User: What surface does the binder cover? The target is a bacterial endonuclease/exonuclease/phosphatase domain-containing protein, and the binder is a nanobody.

Target sequence: MKDKEIPTLIGGDFNIIPEDKDCYNPKAWEGDALFRPESINLWRSMLNIGYSDAFRIHNNRAAQFTFWDYQGGAWQKDHGIRIDHFLLSPEIADRMKSCTIDRAPRDKEKASDHTPIILEIHD

Starting nanobody: QVQLVESGGGLVQAGGSLRLSCAASGNGVSRFGMGWYRQTPGSQRELVATIAIRGGRFAGNTNYVDSVKGRFTISGDNAKNTVYLQMSSLKPEDTAVYYCNLLGIDYSSGSLYDYWGQGTQVTVSS

Backbone model:
Amino acid sequence: MKDKEIPTLIGGDFNIIPEDKDCYNPKAWEGDALFRPESINLWRSMLNIGYSDAFRIHNNRAAQFTFWDYQGGAWQKDHGIRIDHFLLSPEIADRMKSCTIDRAPRDKEKASDHTPIILEIHD
Amino acid sequence: QVQLVESGGGLVQAGGSLRLSCAASGNGVSRFGMGWYRQTPGSQRELVATIAIRGGRFAGNTNYVDSVKGRFTISGDNAKNTVYLQMSSLKPEDTAVYYCNLLGIDYSSGSLYDYWGQGTQVTVSS
């Protein structure tokens, strides 16, 4: 069965905060479209069909963010959320070497409000 | 747009069997999986079973809620774009409206979406 699956990788800005530890202040985001039960349930549905959250395969730490608002000193205060993800089919997940968040670009002048997430796969 | 049409529900005695079908039609969506959920009045929909879609074909892992493992089997027919739920050893607790679900990325928006059928009633009498 597994050998006949077509490997699939879905990456980008999902605009979904998967769980409380992916948010600097879950209470502040309560009811927001990125954190509503409907959005979280959609994310969980992808996991239910066999996809893996690449970042969470090796990393279960809180406060690992991919987005910080430009306003309110959010970057300096580490007031971020994790909304950029890779979802991996089982074949790709089995070959995953690492998935990391590169915070350095976000600290630069005129940076995007998102920072890169980097996925590395064994051949 | 995707349309989902469920069938196969009905009244059955405890210990009996039913087979639910859900035919998927339409385009404009990259499909990642299908499944069955169920709901009783006053409760949230709960997962029953899922099957993966890879490259437009039913394949990959199936997943089941613990309460139906060994009694229910999900399968797919690629030629008909139809998913089935074979339900055996039915219990009164299985009484619910069963909804077909499709999970995908809508091509025009690029957004992840879930799509739902209208539901089919399953009633298991004691």

Reply: It covers a largely hydrophobic helical face bearing target Leu42, Ser45, Met46, Asn48 and Ile49, along with Ile10 on a strand and Ile6 and Tyr51 in loops. Numbering is sequential along each chain, not an antibody scheme. All structures and binding effects here come from prediction, not laboratory testing. Each round changes the nanobody and is compared with the baseline, the best design so far.

User: In CDR1, Phe32 rests against target Ile10, Met46 and Tyr51. What does Phe32 to Tyr do?

Reply: It is predicted to be neutral, so the baseline stays. Tyrosine keeps those partners, probably because the ring is preserved. Elsewhere, binder Leu112 reaches target Ile16, while binder Tyr37 loses its hydrogen bond to target Ser45.

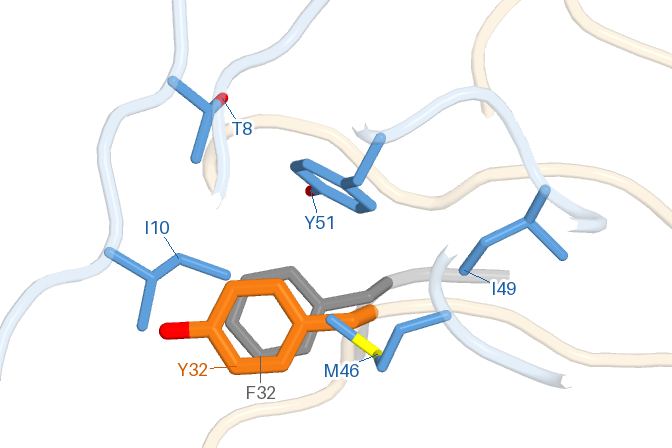
Phe32 to Tyr near target Ile10, Met46 and Tyr51, with the old side chain gray, the new one orange and target residues blue. Each close-up shows one of several predicted models, with close polar atoms joined by dashes; only those that persist from model to model count as bonds in the text.

User: Neighboring Gly33 grazes target Ile49. What about Gly33 to Ser?

Reply: The calculation strongly disfavors it and finds no reliable binding arrangement. There may be no room for a side chain, or the loop may need glycine's backbone freedom.

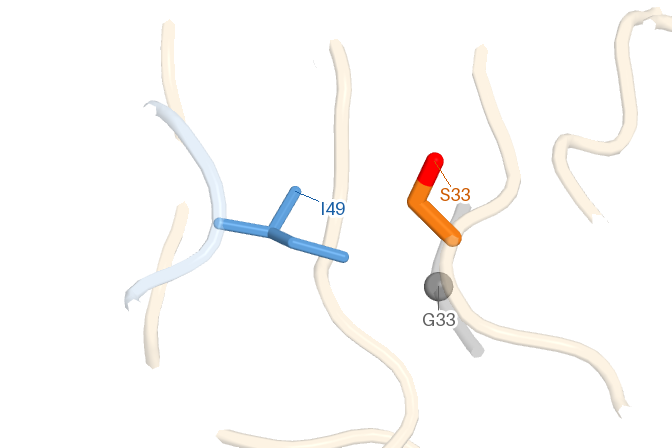
Gly33 to Ser beside target Ile49.

User: Gly110, in CDR3, has no lasting target contact. And Gly110 to Lys?

Reply: Predicted affinity is about the same, and the baseline stands. Lysine finds no partner either, suggesting it faces solvent. Binder Tyr37's hydrogen bond to target Ser45 again disappears.

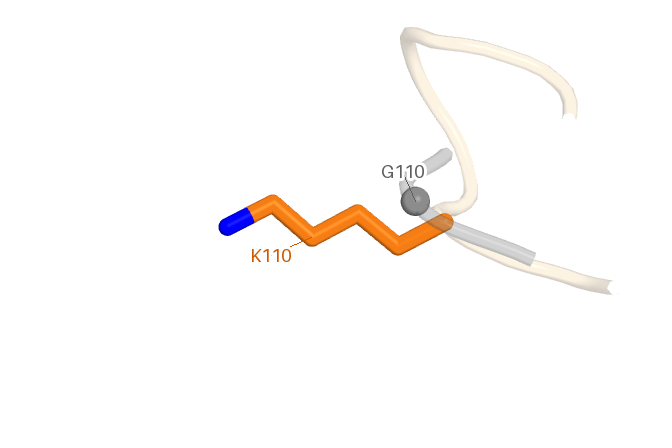
Gly110 to Lys, with no target residue near enough to draw.

User: Gly55, in CDR2, brushes target Ile6. How does Gly55 to Leu fare?

Reply: It is inferior by the score and is dropped. Leucine does settle against target Ile6, so the contacts don't explain the decline.

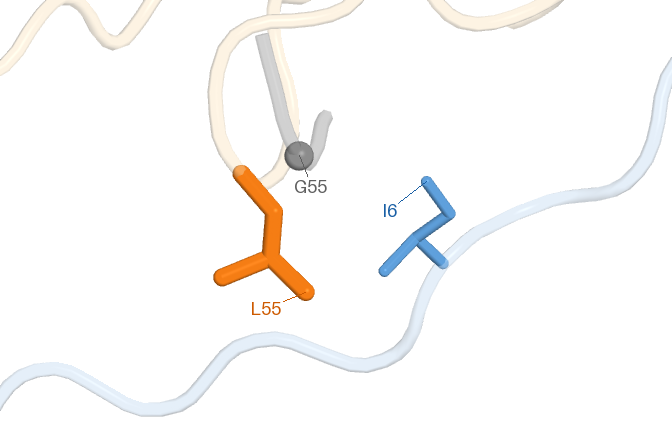
Gly55 to Leu beside target Ile6.

User: CDR3's Asp114 leans on target Leu42. What follows from Asp114 to Gly?

Reply: It is computed to be neutral, leaving the baseline unchanged. Glycine only skims target Leu42, so the acidic side chain probably contributes little against that hydrocarbon.

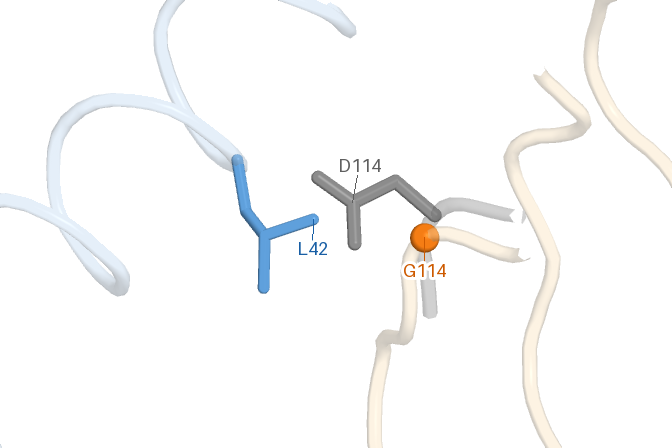
Asp114 to Gly beside target Leu42.

User: Arg54, in CDR2, lies against target Ile6 and Tyr51. What about Arg54 to Gln?

Reply: Predicted affinity is far lower, and the nanobody cannot be placed with confidence. Glutamine is shorter and uncharged, so arginine's reach or positive charge may matter here.

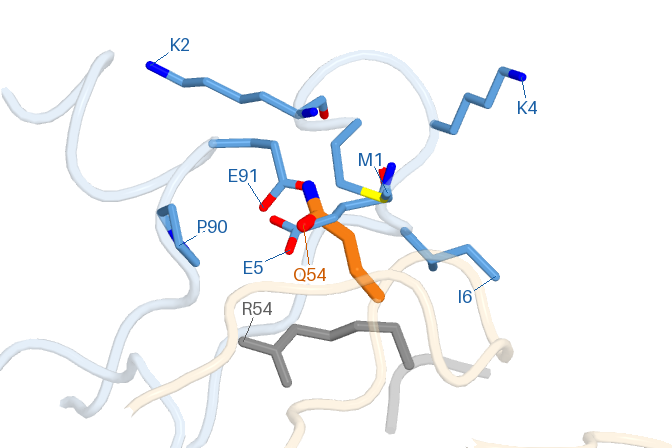
Arg54 to Gln, overlaid on the baseline pose, near target Glu5, Ile6 and Pro90.

User: CDR3's Leu103 sits on target Leu42, Ser45 and Met46. And Leu103 to His?

Reply: It is predicted to be highly deleterious, with no dependable docking. A flat, polar ring probably fits this greasy helical face less well than leucine does.

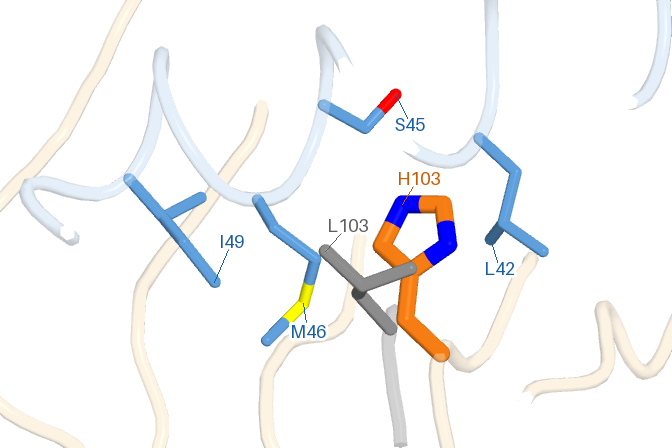
Leu103 to His near target Leu42, Ser45 and Met46.

User: The next round combines Ala52 to Tyr and Gly55 to Met in CDR2 with Asp114 to Leu. The originals graze target Ile49, graze Ile6 and lean on Leu42, respectively. What happens?

Reply: The set is level by the score and is not kept. Binder Tyr52 meets target Tyr51 and Pro90 and hydrogen-bonds to Glu91. Binder Met55 lies on target Ile6, and binder Leu114 on target Leu42 and Ser45.

The nanobody also shifts. Its Phe32 and Arg54 leave target Tyr51, its Thr50 meets target Asn48, and its Tyr37 switches hydrogen-bond partners from target Ser45 to Asn48. Gains and losses may cancel.

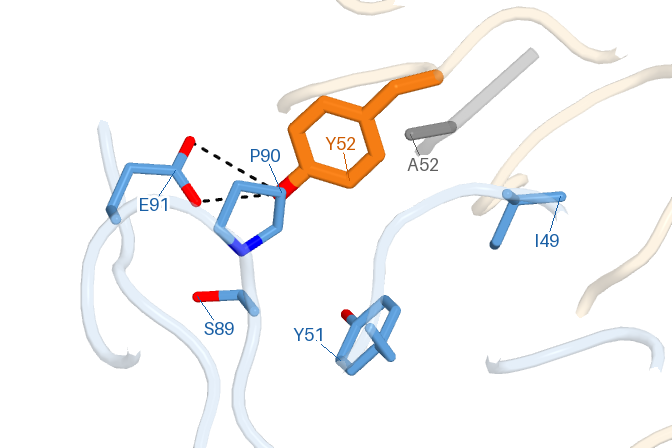
Ala52 to Tyr near target Tyr51, Pro90 and Glu91.

User: What about Gly33 to Asn, where glycine just reaches target Ile49?

Reply: It is computed to be very unfavorable, yielding no credible complex. As with serine, crowding or lost backbone flexibility is a plausible cause.

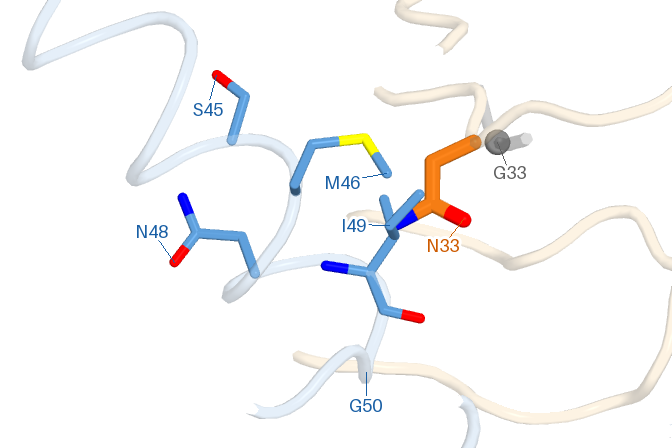
Gly33 to Asn, overlaid on the baseline pose, near target Met46, Asn48 and Ile49.

User: And Gly55 to Gln, at the light contact with target Ile6?

Reply: The calculation has no preference, so glycine stays. Glutamine rests on target Ile6, as leucine does, and the contacts don't reveal why they fare differently. Filling this space brings no evident reward.

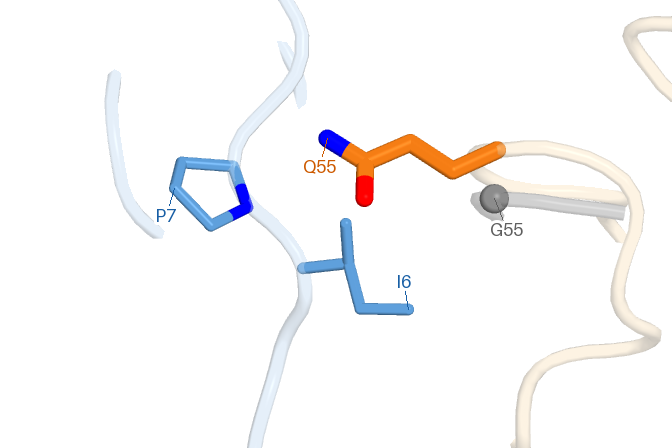
Gly55 to Gln beside target Ile6 and Pro7.

User: Consider Phe32 to Trp, Arg54 to Lys and, in CDR3, Leu112 to Phe. On the target, Phe32 covers Ile10, Met46 and Tyr51, Arg54 meets Ile6 and Tyr51, and Leu112 meets Leu42 and Met46. What is the result?

Reply: The trio is far inferior by the score, and its placement is uncertain. Larger rings may crowd the interface, and lysine keeps the charge without arginine's flat, hydrogen-bonding tip, but the effects cannot be separated.

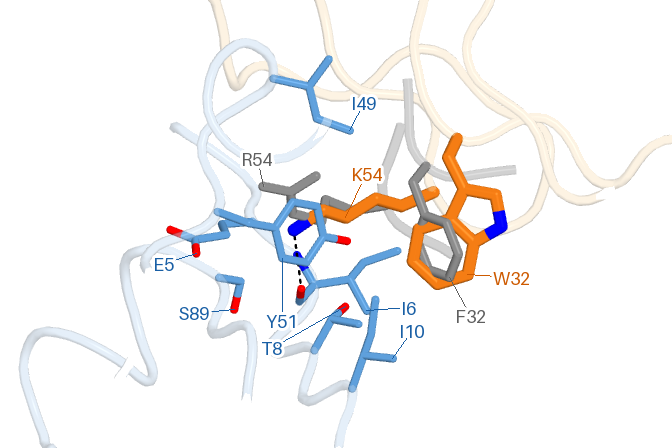
Phe32 to Trp and Arg54 to Lys near target Glu5, Ile6, Ile10 and Tyr51.

User: What of Gly55 to Tyr, Leu103 to Pro and Asp114 to Lys? Gly55 brushes target Ile6, the other two contact target Leu42, and Leu103 also covers target Ser45 and Met46.

Reply: Predicted affinity is much lower, with no trustworthy arrangement. Proline could distort CDR3 and remove leucine's packing, though either other substitution may contribute.

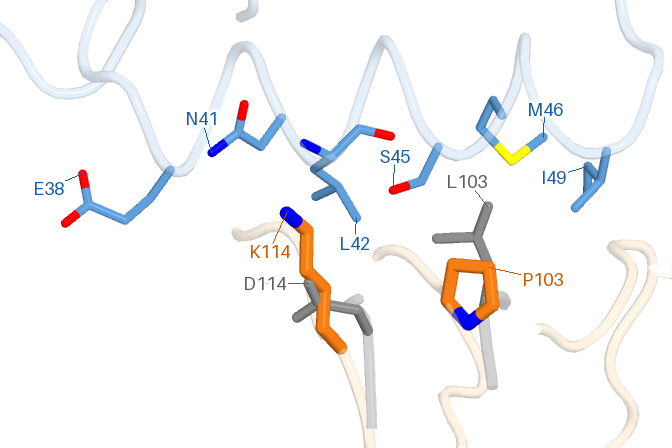
Leu103 to Pro and Asp114 to Lys, overlaid on the baseline pose, near target Leu42, Ser45 and Met46.

User: Next come Phe32 to Leu, Ala59 to Leu in CDR2, and Leu103 to Arg. On the target, Phe32 contacts Ile10, Met46 and Tyr51, Ala59 skims Glu5, and Leu103 contacts Leu42, Ser45 and Met46. How do they fare?

Reply: They are heavily disfavored by the calculation, which settles on no convincing complex. Losing an aromatic ring or putting charge on the hydrophobic helix could each be responsible.

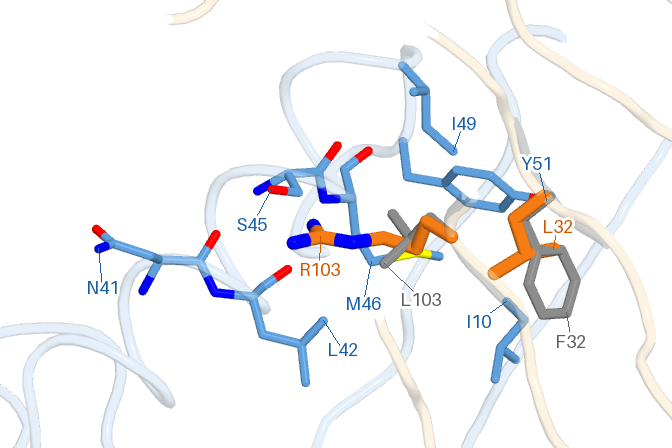
Phe32 to Leu and Leu103 to Arg, overlaid on the baseline pose, near target Ile10, Leu42, Met46 and Tyr51.

User: And Phe32 to Tyr with Gly33 to Met and Ala59 to Lys? The ring lies on target Ile10, Met46 and Tyr51, while Gly33 and Ala59 graze target Ile49 and Glu5, respectively.

Reply: This set is predicted to be severely deleterious, and docking is unreliable. Tyr32 alone is tolerated and other Gly33 replacements are not, so Met33 is the likeliest cause, although Lys59 is untested alone.

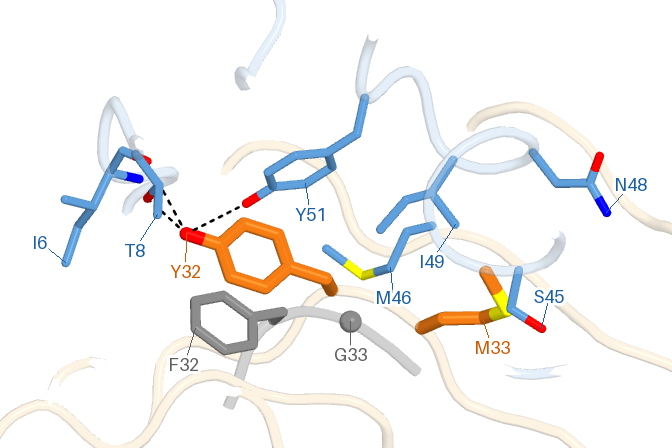
Phe32 to Tyr and Gly33 to Met near target Met46, Ile49 and Tyr51.

User: CDR2's Thr50 hydrogen-bonds to the backbone of target Asn48 and rests on Ile49. Arg54 meets target Ile6 and Tyr51, and CDR3's Tyr113 brushes target Leu42. What about Thr50 to Lys, Arg54 to Asn and Tyr113 to Phe?

Reply: Together they are computed to be highly unfavorable, leaving the binding mode unresolved. Losing Arg54 may suffice, given the glutamine result, but this round doesn't isolate it.

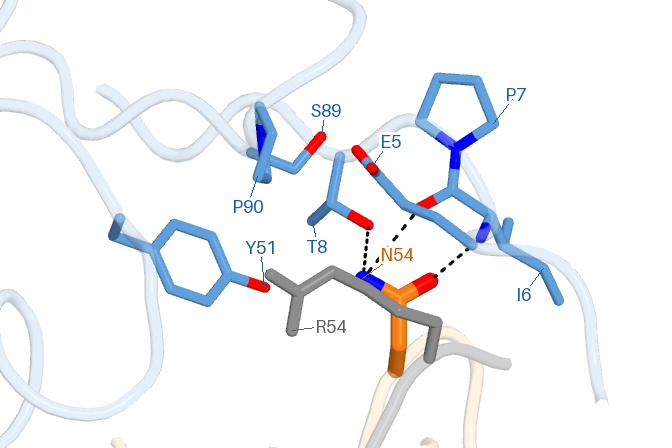
Arg54 to Asn near target Glu5, Ile6 and Tyr51.

User: What about Phe32 to Tyr, Thr50 to Met and, in CDR2, Arg57 to Thr? Phe32 covers target Ile10, Met46 and Tyr51, Thr50 engages target Asn48 and Ile49, and Arg57 has no consistent partner.

Reply: Predicted affinity is far higher, and all three enter the baseline. Binder Tyr32 adds target Thr8 to its contacts. Binder Met50 gives up the hydrogen bond and only grazes target Ile49, while binder Thr57 brushes target Ile6.

Elsewhere, the backbone of binder Ile53 hydrogen-bonds to target Tyr51, and framework residues Asn61 and Asn63 settle against target Ile49 and Asn48, respectively. Binder Tyr37 loses its bond to target Ser45. CDR2 may be seating better, but no single substitution earns the credit, and Tyr32 alone is predicted to be neutral.

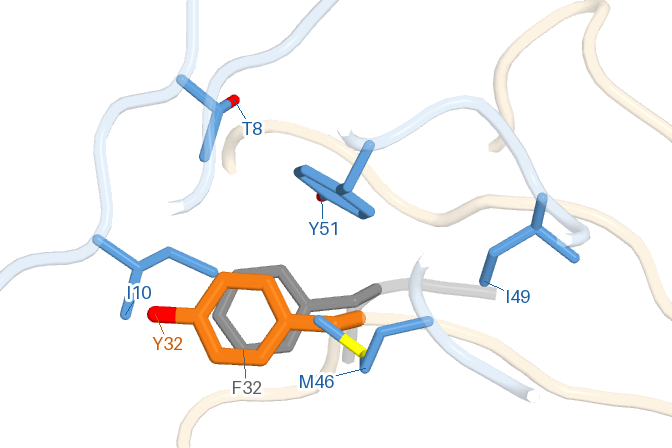
Phe32 to Tyr near target Thr8, Ile10, Met46 and Tyr51.

User: Tyr113 makes only glancing contact with target Leu42. What does Tyr113 to Gln do?

Reply: It is favored by the calculation and joins the baseline. Glutamine touches target Leu42 just as lightly, so the contacts leave the gain unexplained.

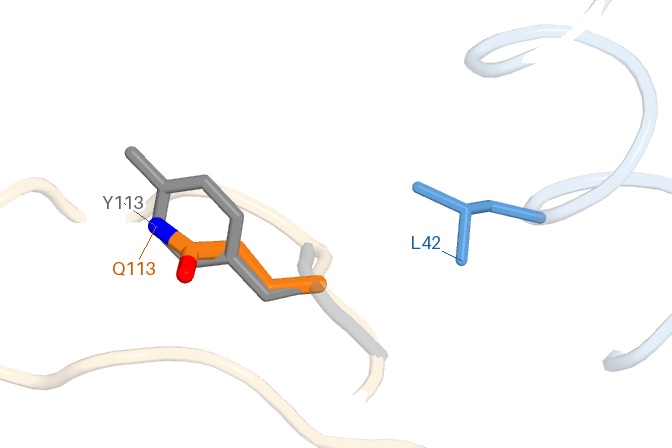
Tyr113 to Gln beside target Leu42.

User: And Ala52 to Trp, Leu103 to Tyr and Leu112 to Ile? On the target, Ala52 now rests on Ile49, Leu103 on Ser45 and Met46, and Leu112 on Ile16, Leu42 and Met46.

Reply: The combination is far inferior by the score, with no secure placement, and is discarded. Bulky rings or isoleucine's different branching may spoil a close fit, though the blame cannot be divided.

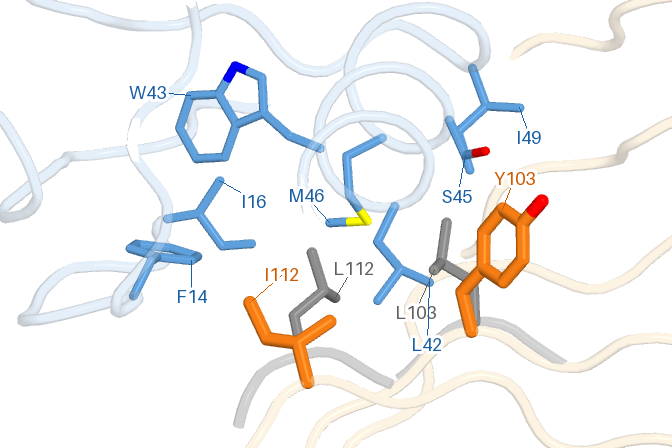
Leu112 to Ile and Leu103 to Tyr, overlaid on the baseline pose, near target Ile16, Leu42 and Met46.

User: Which design comes out best?

Reply: The one carrying Phe32 to Tyr, Thr50 to Met, Arg57 to Thr and Tyr113 to Gln. Its predicted affinity is far higher than the starting design's, though the modelled interface is only moderately confident.

Final nanobody: QVQLVESGGGLVQAGGSLRLSCAASGNGVSRYGMGWYRQTPGSQRELVAMIAIRGGTFAGNTNYVDSVKGRFTISGDNAKNTVYLQMSSLKPEDTAVYYCNLLGIDYSSGSLQDYWGQGTQVTVSS

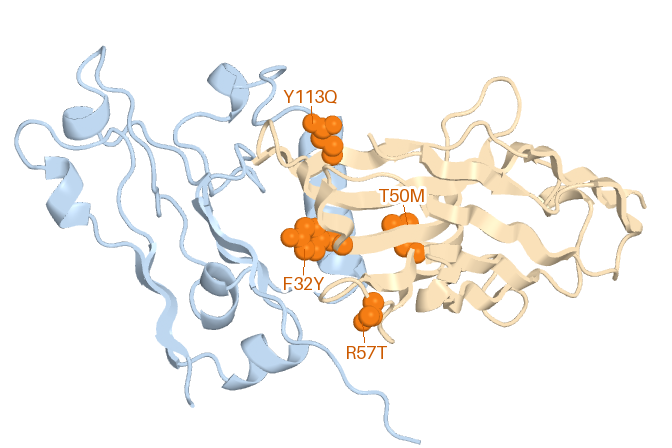
The whole final complex, with the target pale blue, the binder pale orange and side chains differing from the start as orange spheres.

User: What does this target want from a binder?

Reply: The predictions favor hydrophobic cover around target Met46: an aromatic ring at binder position 32 over target Ile10 and Tyr51, and leucines at binder positions 103 and 112 along the helix. They favor glycine at binder position 33 and arginine at 54. In the final model, that arginine forms a salt bridge with target Glu5, hydrogen-bonds to Tyr51 and the Ile49 backbone, and lies against Tyr51, Ser89 and Pro90.

Binder Met50 and Thr57 are supported only together with Tyr32, whereas Gln113 is favored as a single change. Binder positions 110 and 114 appear more forgiving. The predictions argue against leucine at binder position 55, a side chain at 33, and replacing Arg54 or Leu103.